# Refining a minibinder against a Veillonella Asp23/Gls24 protein

The target is an Asp23/Gls24 family envelope stress response protein from Veillonella.

Target sequence: MSQDDKLNYGLDTATVDIADSVIIDVAIKPLSTIPGIHSLSPRLYDEIVDGITNAFGQKNLPGINVKHRKGFIEINVYIRCLYGYNVIDIAKQLQSEIKQTLKNTLDLDHVKVDVHIEGIIKE

Starting binder: PGYGFSVMEQYEIMRAVHDAFEAGDDERFVETVREAFKDRMSPRELEEKLAEIRRKLREARARQ

The predicted pose of the binder on its target:
């Protein structure tokens, strides 16, 4: 518990403010390079139509979100995989590569990546 | 089969149409969709989809 030092502690101001859109822009690049990832969920055309219907409110970036937790950033990724690939291997590779690219590009060290496999696409 | 879009393509297209919608630029919205889907469906199906998009944009603007 802080005591008299609370006033000094209250001078802690942000020196760098990284927008969630920037974090997402960097985090999605590995999804295009990992074999076996078909797409983010849901399908593109349906999401475009839903966006118009909802006037592009809060539902406008399918399949990936960023949550700010105390001490770390949580990234949730929802994907569909190609048939014939080991989905656990895909998930592990994706977790590792997202963490690495966020560290290399944005110097973010405390990142937790949760991968959600929502379907298998045969073709 | 989700029309064959890569993850990066899906993200970039969603960003582009969102930006066009916020700017009130419905012509750019429609053209972004046309370019994205022109090689992924027949010309007849594409025009049907674009007509649906135009209709929904007009409806959204009327509610503004």
């Amino acid at each position: 518990m802080s005591q008299d030092d609370k006033l000094n502690y209250g001078l802690d101001t942000a020196t760098v403010d990284i927008a969630d859109s920037v974090i997402i822009d960097v985090a999605i690049k590995p999804l295009s390079t990992i074999p076996g990832i078909h797409s983010l969920s849901p399908r593109l055309y349906d999401e475009i139509v839903d966006g118009i219907t909802n006037a592009f409110g809060q539902k406008n970036l399918p399949g990936i979100n960023v949550k700010h937790r105390k001490g770390f950033i949580e990234i949730n990724v929802y994907i569909r995989c190609l048939y014939g690939y080991n989905v656990i291997d895909i998930a592990k590779q994706l977790q590792s590569e997202i963490k690495q690219t966020l560290k290399n590009t944005l110097d973010l060290d405390h990142v937790k990546v949760d991968v959600h496999i929502e379907g298998i696409i045969k073709e | 089969p989700g029309y064959g879009f890569s993850v990066m393509e899906q993200y970039e297209i969603m960003r582009a149409v969102h930006d066009a919608f916020e700017a009130g630029d419905d012509e750019r919205f429609v053209e972004t969709v046309r370019e994205a889907f022109k090689d992924r469906m027949s010309p007849r199906e594409l025009e049907e989809k674009l007509a649906e998009i135009r209709r929904k944009l007009r409806e959204a603007r009327a509610r503004q």

All structures and outcomes here come from computational predictions of the binding interface, not from measurements.

## Mutant 1

Is Met14→Trp + Lys49→Phe in the binder an upgrade over the parent, the best design so far?

Result: Yes, it is a predicted upgrade and becomes the parent. In the binder's first helix, Met14 touches target Leu44, Glu47, Ile48 and Pro62. Trp14 keeps Pro62 and trades the rest for Phe56, Asn60 and Leu61, spreading its broad ring along a target loop. In the third helix, Phe49 retains target Tyr45 and adds Val49, though binder Glu52 loses its hydrogen bond to that tyrosine. Either ring may help by burying nonpolar surface.

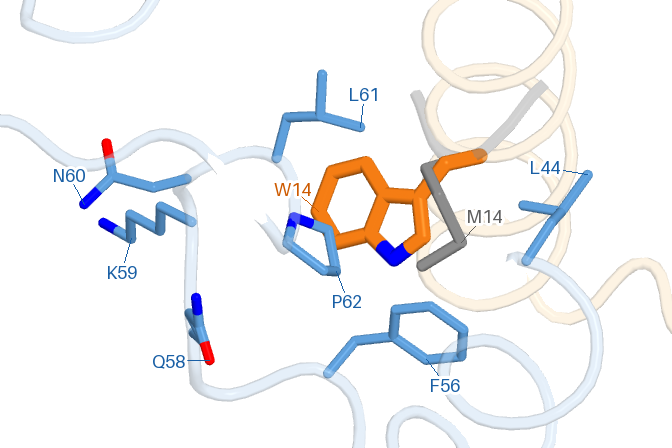
Met14→Trp beside target Phe56, Asn60, Leu61 and Pro62, with the old side chain gray, the new one orange and the target's residues blue. In every panel, a dashed line is a polar contact in that particular model; the description keeps to bonds found in a majority of the models.

## Mutant 2

How would you characterise the binding outcome of Gln10→Pro + His18→Phe + Phe37→Met?

Result: Binding is predicted to be severely impaired, and the parent stays. No reliable complex emerges, so the new contacts are unknown. In the parent, Gln10 hydrogen-bonds to the backbone of target Leu40, His18 meets target Phe56, and second-helix Phe37 covers target Leu44, Tyr45 and Ile48. Proline cannot donate that bond and may distort the first helix, but all three replacements are suspects.

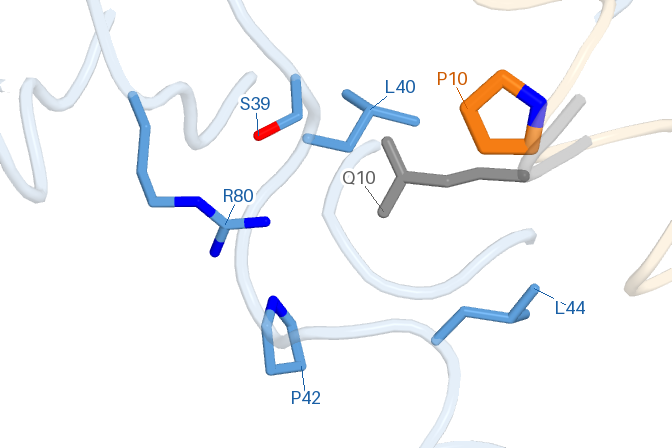
Gln10→Pro, laid onto the parent's pose, near target Leu40, Pro42 and Leu44.

## Mutant 3

Is Val7→Pro + Trp14→Met + His18→Tyr + Thr32→Ile worth making?

Result: Probably not; binding is predicted to fall steeply, and the parent stays. The mutant has no dependable bound structure. It gives up the Trp14 ring against the target loop and alters Val7 and His18, which both touch the target, along with Thr32, which makes no lasting contact. Losing the ring is a plausible cause, though untested alone.

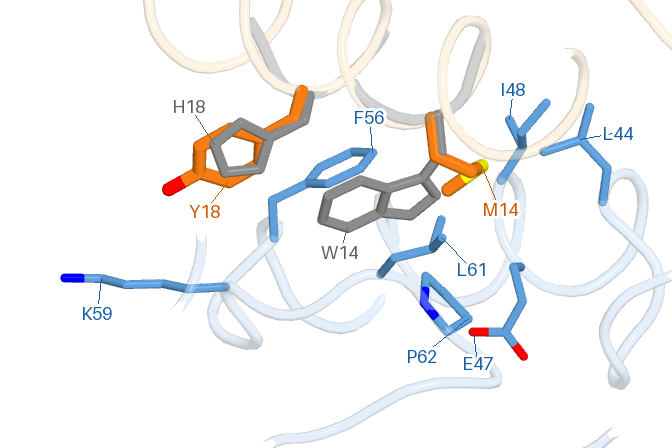
Trp14→Met + His18→Tyr, laid onto the parent's pose, near target Phe56, Leu61 and Pro62.

## Mutant 4

Does Phe29→Met + Lys56→Leu make the binder stickier?

Result: Yes, it is predicted to be stickier and becomes the parent. Leu56, in the third helix, meets the same target Val49 and Ile52 as lysine, and an uncharged side chain probably suits that greasy pair better. Met29, in the second helix, keeps target Ile52 but lets go of Ile48 and Phe56, while binder Val17 picks up Ile48. The two effects cannot be separated.

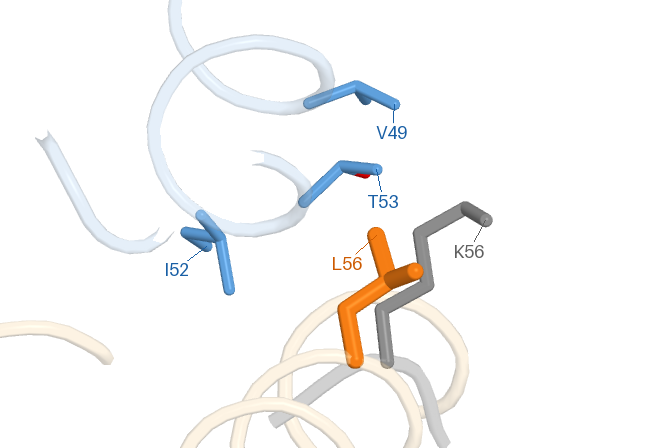
Lys56→Leu beside target Val49, Ile52 and Thr53.

## Mutant 5

How does Val7→Ala + Trp14→Tyr + His18→Arg + Phe21→Leu perform against the parent?

Result: It is predicted to underperform by a wide margin and is dropped. All four sites lie in the first helix. Ala7 keeps target Leu31 and Leu40 but loses Ile28 and Ser39. Tyr14 shifts toward target Glu47 and Pro62, and Arg18 only grazes the target loop. Positions 14, 18 and 21 all lose target Phe56, so uncovering that ring may be the main cost.

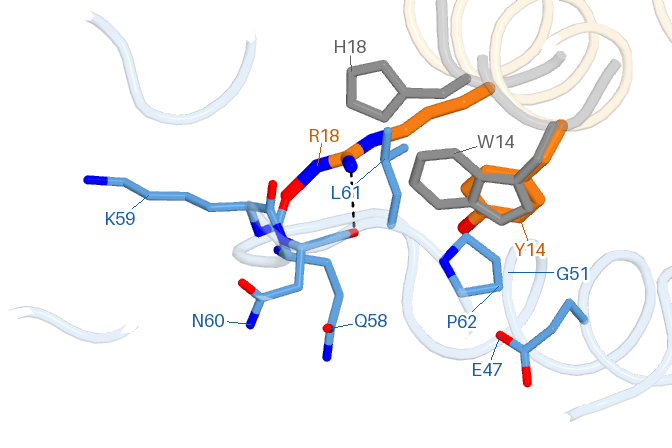
Trp14→Tyr + His18→Arg near target Glu47, Lys59, Asn60, Leu61 and Pro62.

## Mutant 6

True or false: does Met8→Val + Tyr11→Gly leave binding nearly unchanged?

Result: False; predicted binding deteriorates sharply, and the parent stays. Tyr11 lies against target Ile24 and Ile28 and hydrogen-bonds to Asp25. Glycine loses all of this and tends to loosen a helix. The shorter Val8 also loses target Ile28 and only brushes Ser32, so together they probably leave this target helix poorly covered.

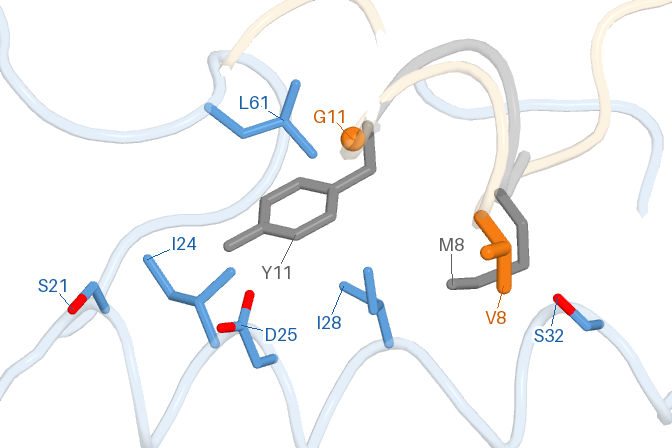
Met8→Val + Tyr11→Gly near target Ile24, Asp25, Ile28 and Ser32.

## Mutant 7

Is Met29→Val + Leu56→Val an upgrade over the parent?

Result: No, it is a predicted downgrade and is dropped. Val29 hardly reaches target Ile52, and Val56 keeps Ile52 but loses target Val49. Binder Ala60 gains contact with that isoleucine, apparently too little to compensate. Valine is probably too short for these sites, and its branching near the backbone is less suited to helices.

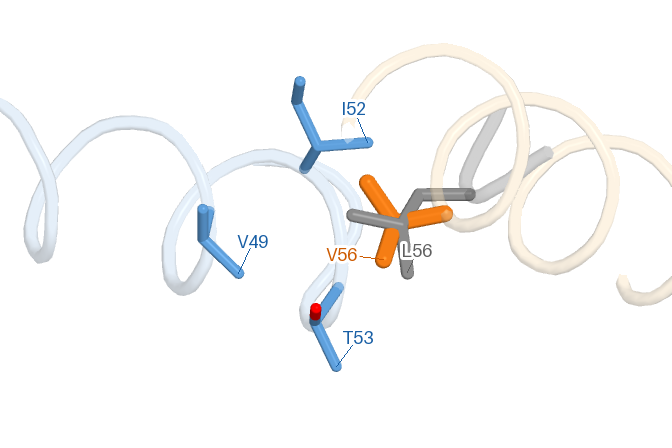
Leu56→Val beside target Val49, Ile52 and Thr53.

## Mutant 8

How would you characterise the binding outcome of His18→Arg + Phe21→Leu + Glu52→Tyr?

Result: Predicted binding is greatly impaired, so the parent stays. Arg18 finds no lasting partner, and Leu21 trades target Phe56 for Ile52. Third-helix Tyr52 settles against target Val49, but binder Trp14 loses target Lys59 and Leu61. As in mutant 5, Arg18 and Leu21 both abandon target Phe56, which suggests that its cover matters.

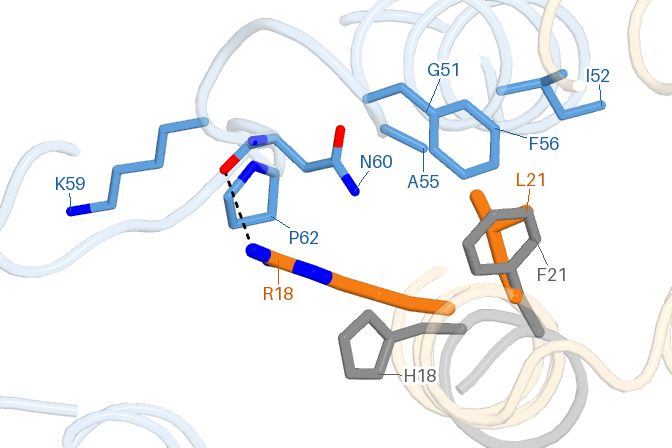
His18→Arg + Phe21→Leu near target Ile52, Ala55, Phe56 and Lys59.

## Mutant 9

Is Val17→Lys + Phe21→Leu worth making?

Result: Probably not; a large fall in binding is expected, and the parent stays. The prediction settles on no bound arrangement. Val17 sits against target Ile48 and Phe56, where a lysine would probably bury its charge without a partner. Leu21 also removes the ring beside target Ala55 and Phe56.

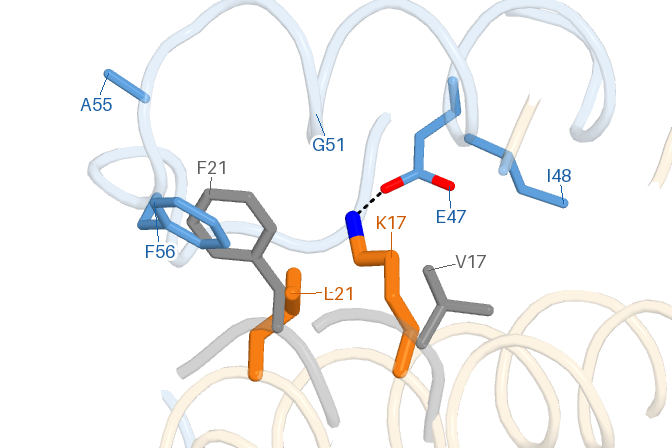
Val17→Lys + Phe21→Leu near target Ile48, Ala55 and Phe56.

## Mutant 10

Does Gly4→Pro + Val7→Pro + Ala60→Val make the binder stickier?

Result: Yes, the model finds it stickier, and it becomes the parent. Ala60, in the third helix, only skims target Ile52, whereas Val60 reaches Ile52, Thr53 and Ala55. Pro7 loses target Ile28 but keeps Leu31, Ser39 and Leu40, and proline is often tolerated at the start of a helix. Pro4 stays clear of the target but may stiffen the opening loop. Since Pro7 appears here too, it need not be what hurts mutant 3.

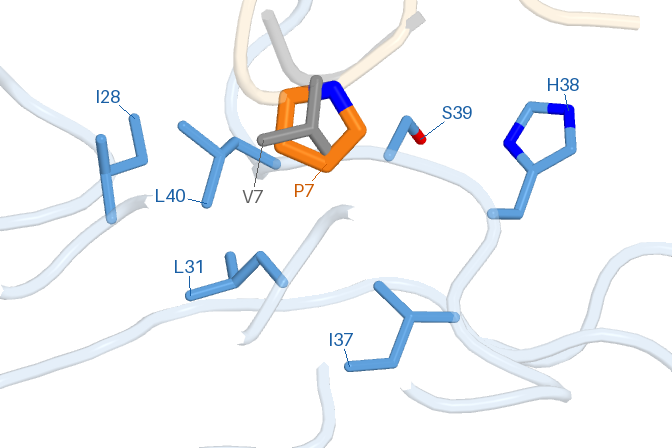
Val7→Pro beside target Ile28, Leu31, Ser39 and Leu40.

## Mutant 11

How does Tyr3→Phe + Pro7→Ala + Val17→Trp + Val60→Ala perform against the parent?

Result: It is predicted to fall far short and is dropped. In the opening loop, Phe3 loses the tyrosine's contacts with target Arg43 and Tyr45. Ala7 loses target Leu40, and Ala60 retreats to a faint touch on target Ile52. Trp17 adds that isoleucine, but its bulk may displace neighbours, as binder Phe21 loses target Ala55.

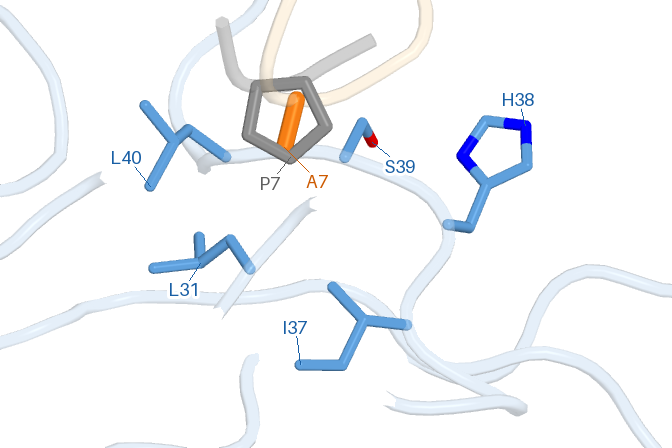
Pro7→Ala beside target Leu31, Ser39 and Leu40.

## Mutant 12

True or false: does Gln10→Met + Ile13→Val + His18→Met leave binding nearly unchanged?

Result: False; modelled binding deteriorates badly, and the parent stays. Met10 trades hydrogen bonds to the backbone of target Leu40 and Pro42 for nonpolar contact with those residues, Leu44 and Pro62. Val13, in the first helix, still touches target Leu44. Met18 keeps target Phe56 and adds Lys59, which forms a salt bridge with binder Glu22. The lost hydrogen bonds may matter, but the contacts hardly explain so large a drop.

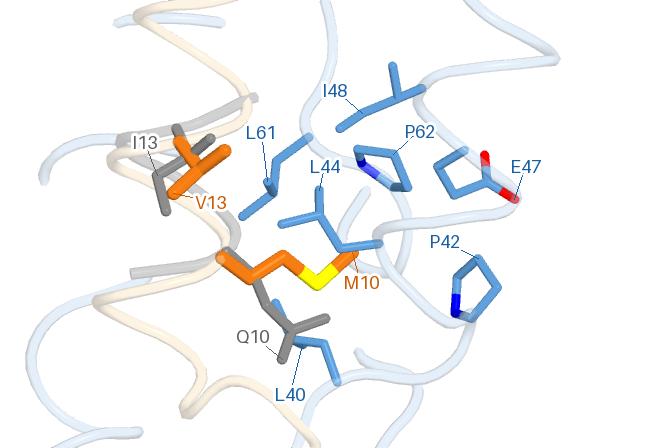
Gln10→Met + Ile13→Val near target Leu40, Pro42, Leu44 and Pro62.

## Mutant 13

Is Pro7→Asn + His18→Tyr an upgrade over the parent?

Result: No, it is a major predicted downgrade and is dropped. No trustworthy complex is obtained. Polar asparagine probably fits poorly between target Leu31 and Leu40. Position 18 is also suspect: as in mutants 2 and 3, a larger ring beside target Phe56 accompanies the loss of a clear binding mode.

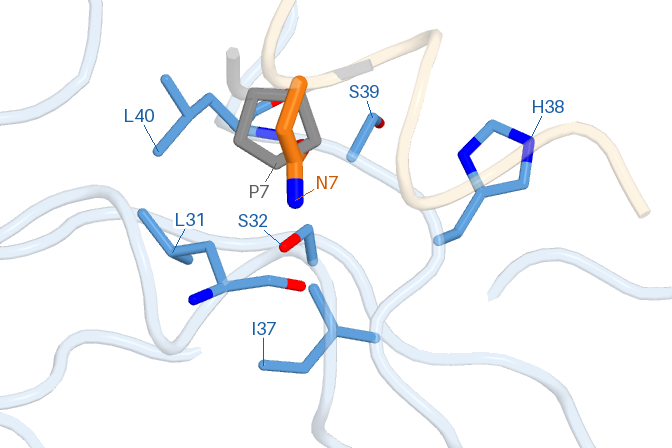
Pro7→Asn beside target Leu31, Ser39 and Leu40.

## Mutant 14

How would you characterise the binding outcome of Gln10→Met + Met29→Phe?

Result: Computed binding is heavily impaired, and the parent stays. Met10 again gives up the hydrogen bonds to the target backbone. Phe29 regains target Ile48 and Phe56, but binder Val17 loses Ile48, Trp14 loses target Asn60, and Val60 loses target Thr53. With these neighbours, the added contacts apparently do not repay the losses.

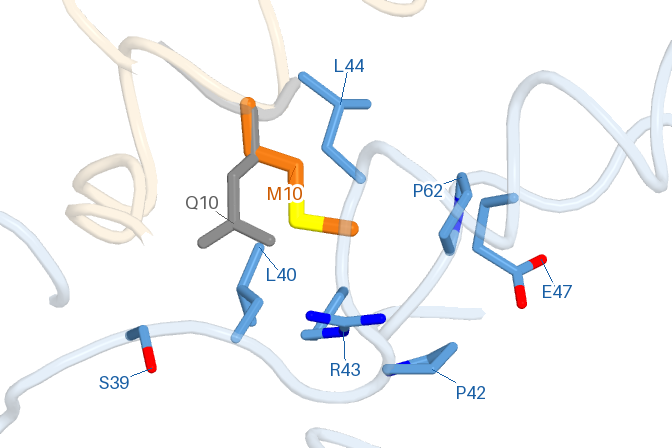
Gln10→Met near target Leu40, Pro42, Leu44 and Pro62.

## Mutant 15

Is Gln10→Met + His18→Met worth making?

Result: Probably not; binding is predicted to fall, and the parent stays. Both methionines make the contacts seen in mutant 12, and the salt bridge to target Lys59 returns. That mutant differs only by Ile13→Val and fares worse, suggesting that the larger isoleucine covers target Leu44 better.

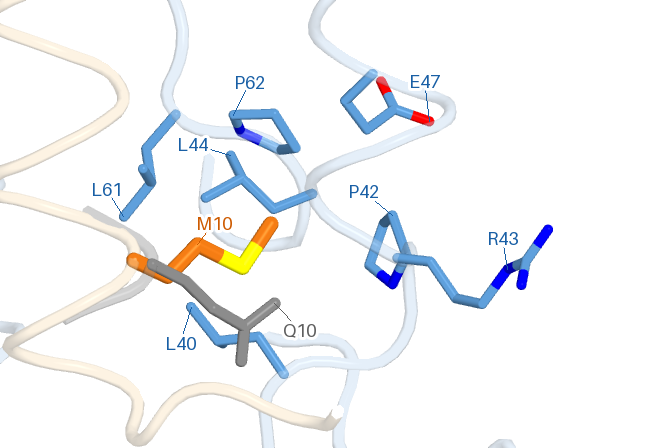
Gln10→Met beside target Leu40, Pro42, Leu44 and Pro62.

## Mutant 16

Does Met8→Ala + Phe21→Pro make the binder stickier?

Result: No, it is predicted to be far less sticky and is dropped. Its placement on the target is unresolved. Alanine is probably too short to match Met8 against target Ile28 and Lys29. Proline removes the ring beside target Ala55 and Phe56 and, this far along the first helix, probably breaks backbone hydrogen bonding.

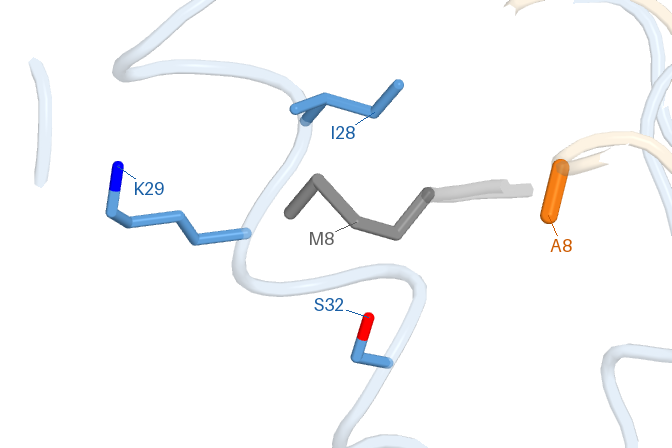
Met8→Ala, laid onto the parent's pose, near target Ile28, Lys29 and Ser32.

## Mutant 17

How does Arg15→Gln + Phe37→Ile + Ile53→Leu + Leu57→Ile perform against the parent?

Result: It is expected to underperform badly, and the parent stays. Neutral Gln15, in the first helix, loses the salt bridge to target Asp25. Ile37 loses target Leu44 and Ile48 and only skims Tyr45. Third-helix Leu53 and Ile57 both keep target Ile52, so the lost charge and ring are the likelier causes.

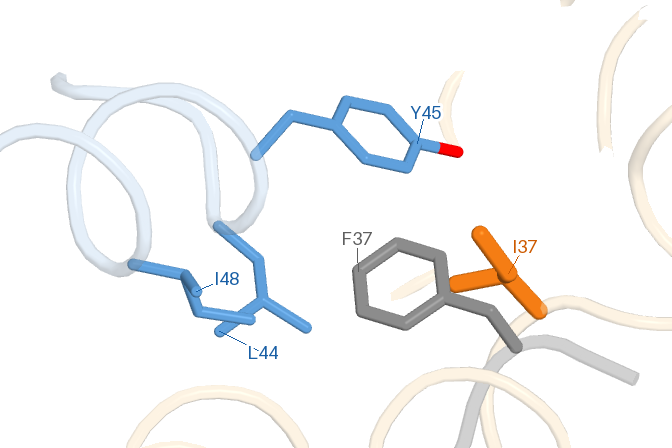
Phe37→Ile near target Leu44, Tyr45 and Ile48.

## Mutant 18

True or false: does Gln10→Met + Val17→Leu + His18→Met + Met29→Phe leave binding nearly unchanged?

Result: False; predicted binding improves, and this mutant is kept. Met10 exchanges hydrogen bonds for contact with target Leu40, Leu44 and Pro62. Leu17 holds target Ile48 but leaves Phe56, which Met18 and Phe29 both cover. Phe29 also regains Ile48, and binder Trp14 adds target Leu44 and Ile48. Three of these replacements appear in the weaker mutants 14 and 15. Leu17 may let them fit together, but no mutant isolates it.

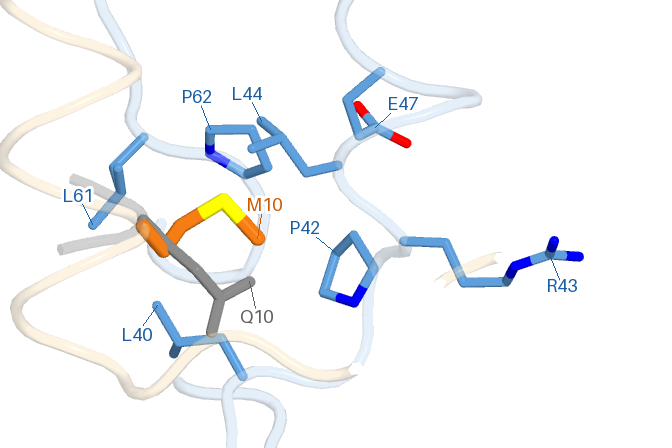
Gln10→Met beside target Leu40, Leu44, Glu47 and Pro62.

## What this target wants from a binder

Mutant 18, which builds on mutants 1, 4 and 10, is the best design overall and is predicted to bind far better than the start.

Final binder: PGYPFSPMEMYEIWRALMDAFEAGDDERFVETVREAFKDRMSPRELEEFLAEIRRLLREVRARQ

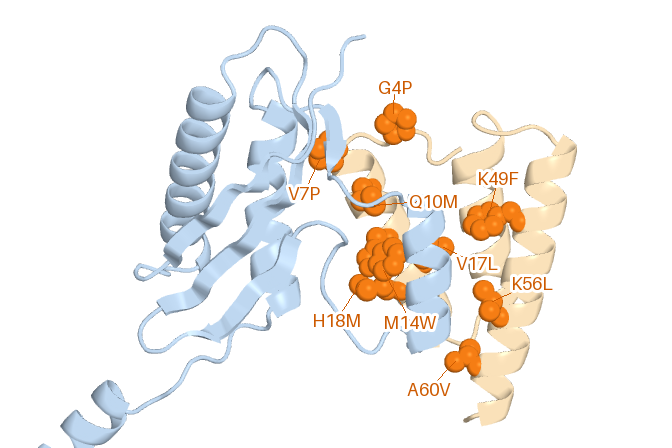
The whole final complex, with the target pale blue, the binder pale orange and side chains that differ from the start as orange spheres.

The predictions favor broad nonpolar cover of the target helix bearing Leu44, Tyr45, Ile48, Val49 and Ile52. The binder supplies it with rings at Phe29, Phe37 and Phe49 and aliphatic side chains at Ile13, Leu17, Val33, Ile53, Leu56, Leu57 and Val60. Target Phe56 and its loop appear to want the rings of Trp14 and Phe21, with histidine or methionine at binder position 18.

At the edges, the predictions favor compact proline or valine at binder position 7, against target Leu31 and Leu40. Binder Tyr11 and Arg15 give target Asp25 a hydrogen bond and a salt bridge, while binder Glu22 pairs with target Lys59.

The weaker predictions argue against charge at binder position 17, arginine or larger rings at 18, proline well inside the first helix, and shrinking positions 8, 11, 13, 14, 21 or 37. Most of this evidence comes from combined replacements, and neighbours matter: Met10, Met18 and Phe29 are favored together with Leu17, but not in the pairs tried without it.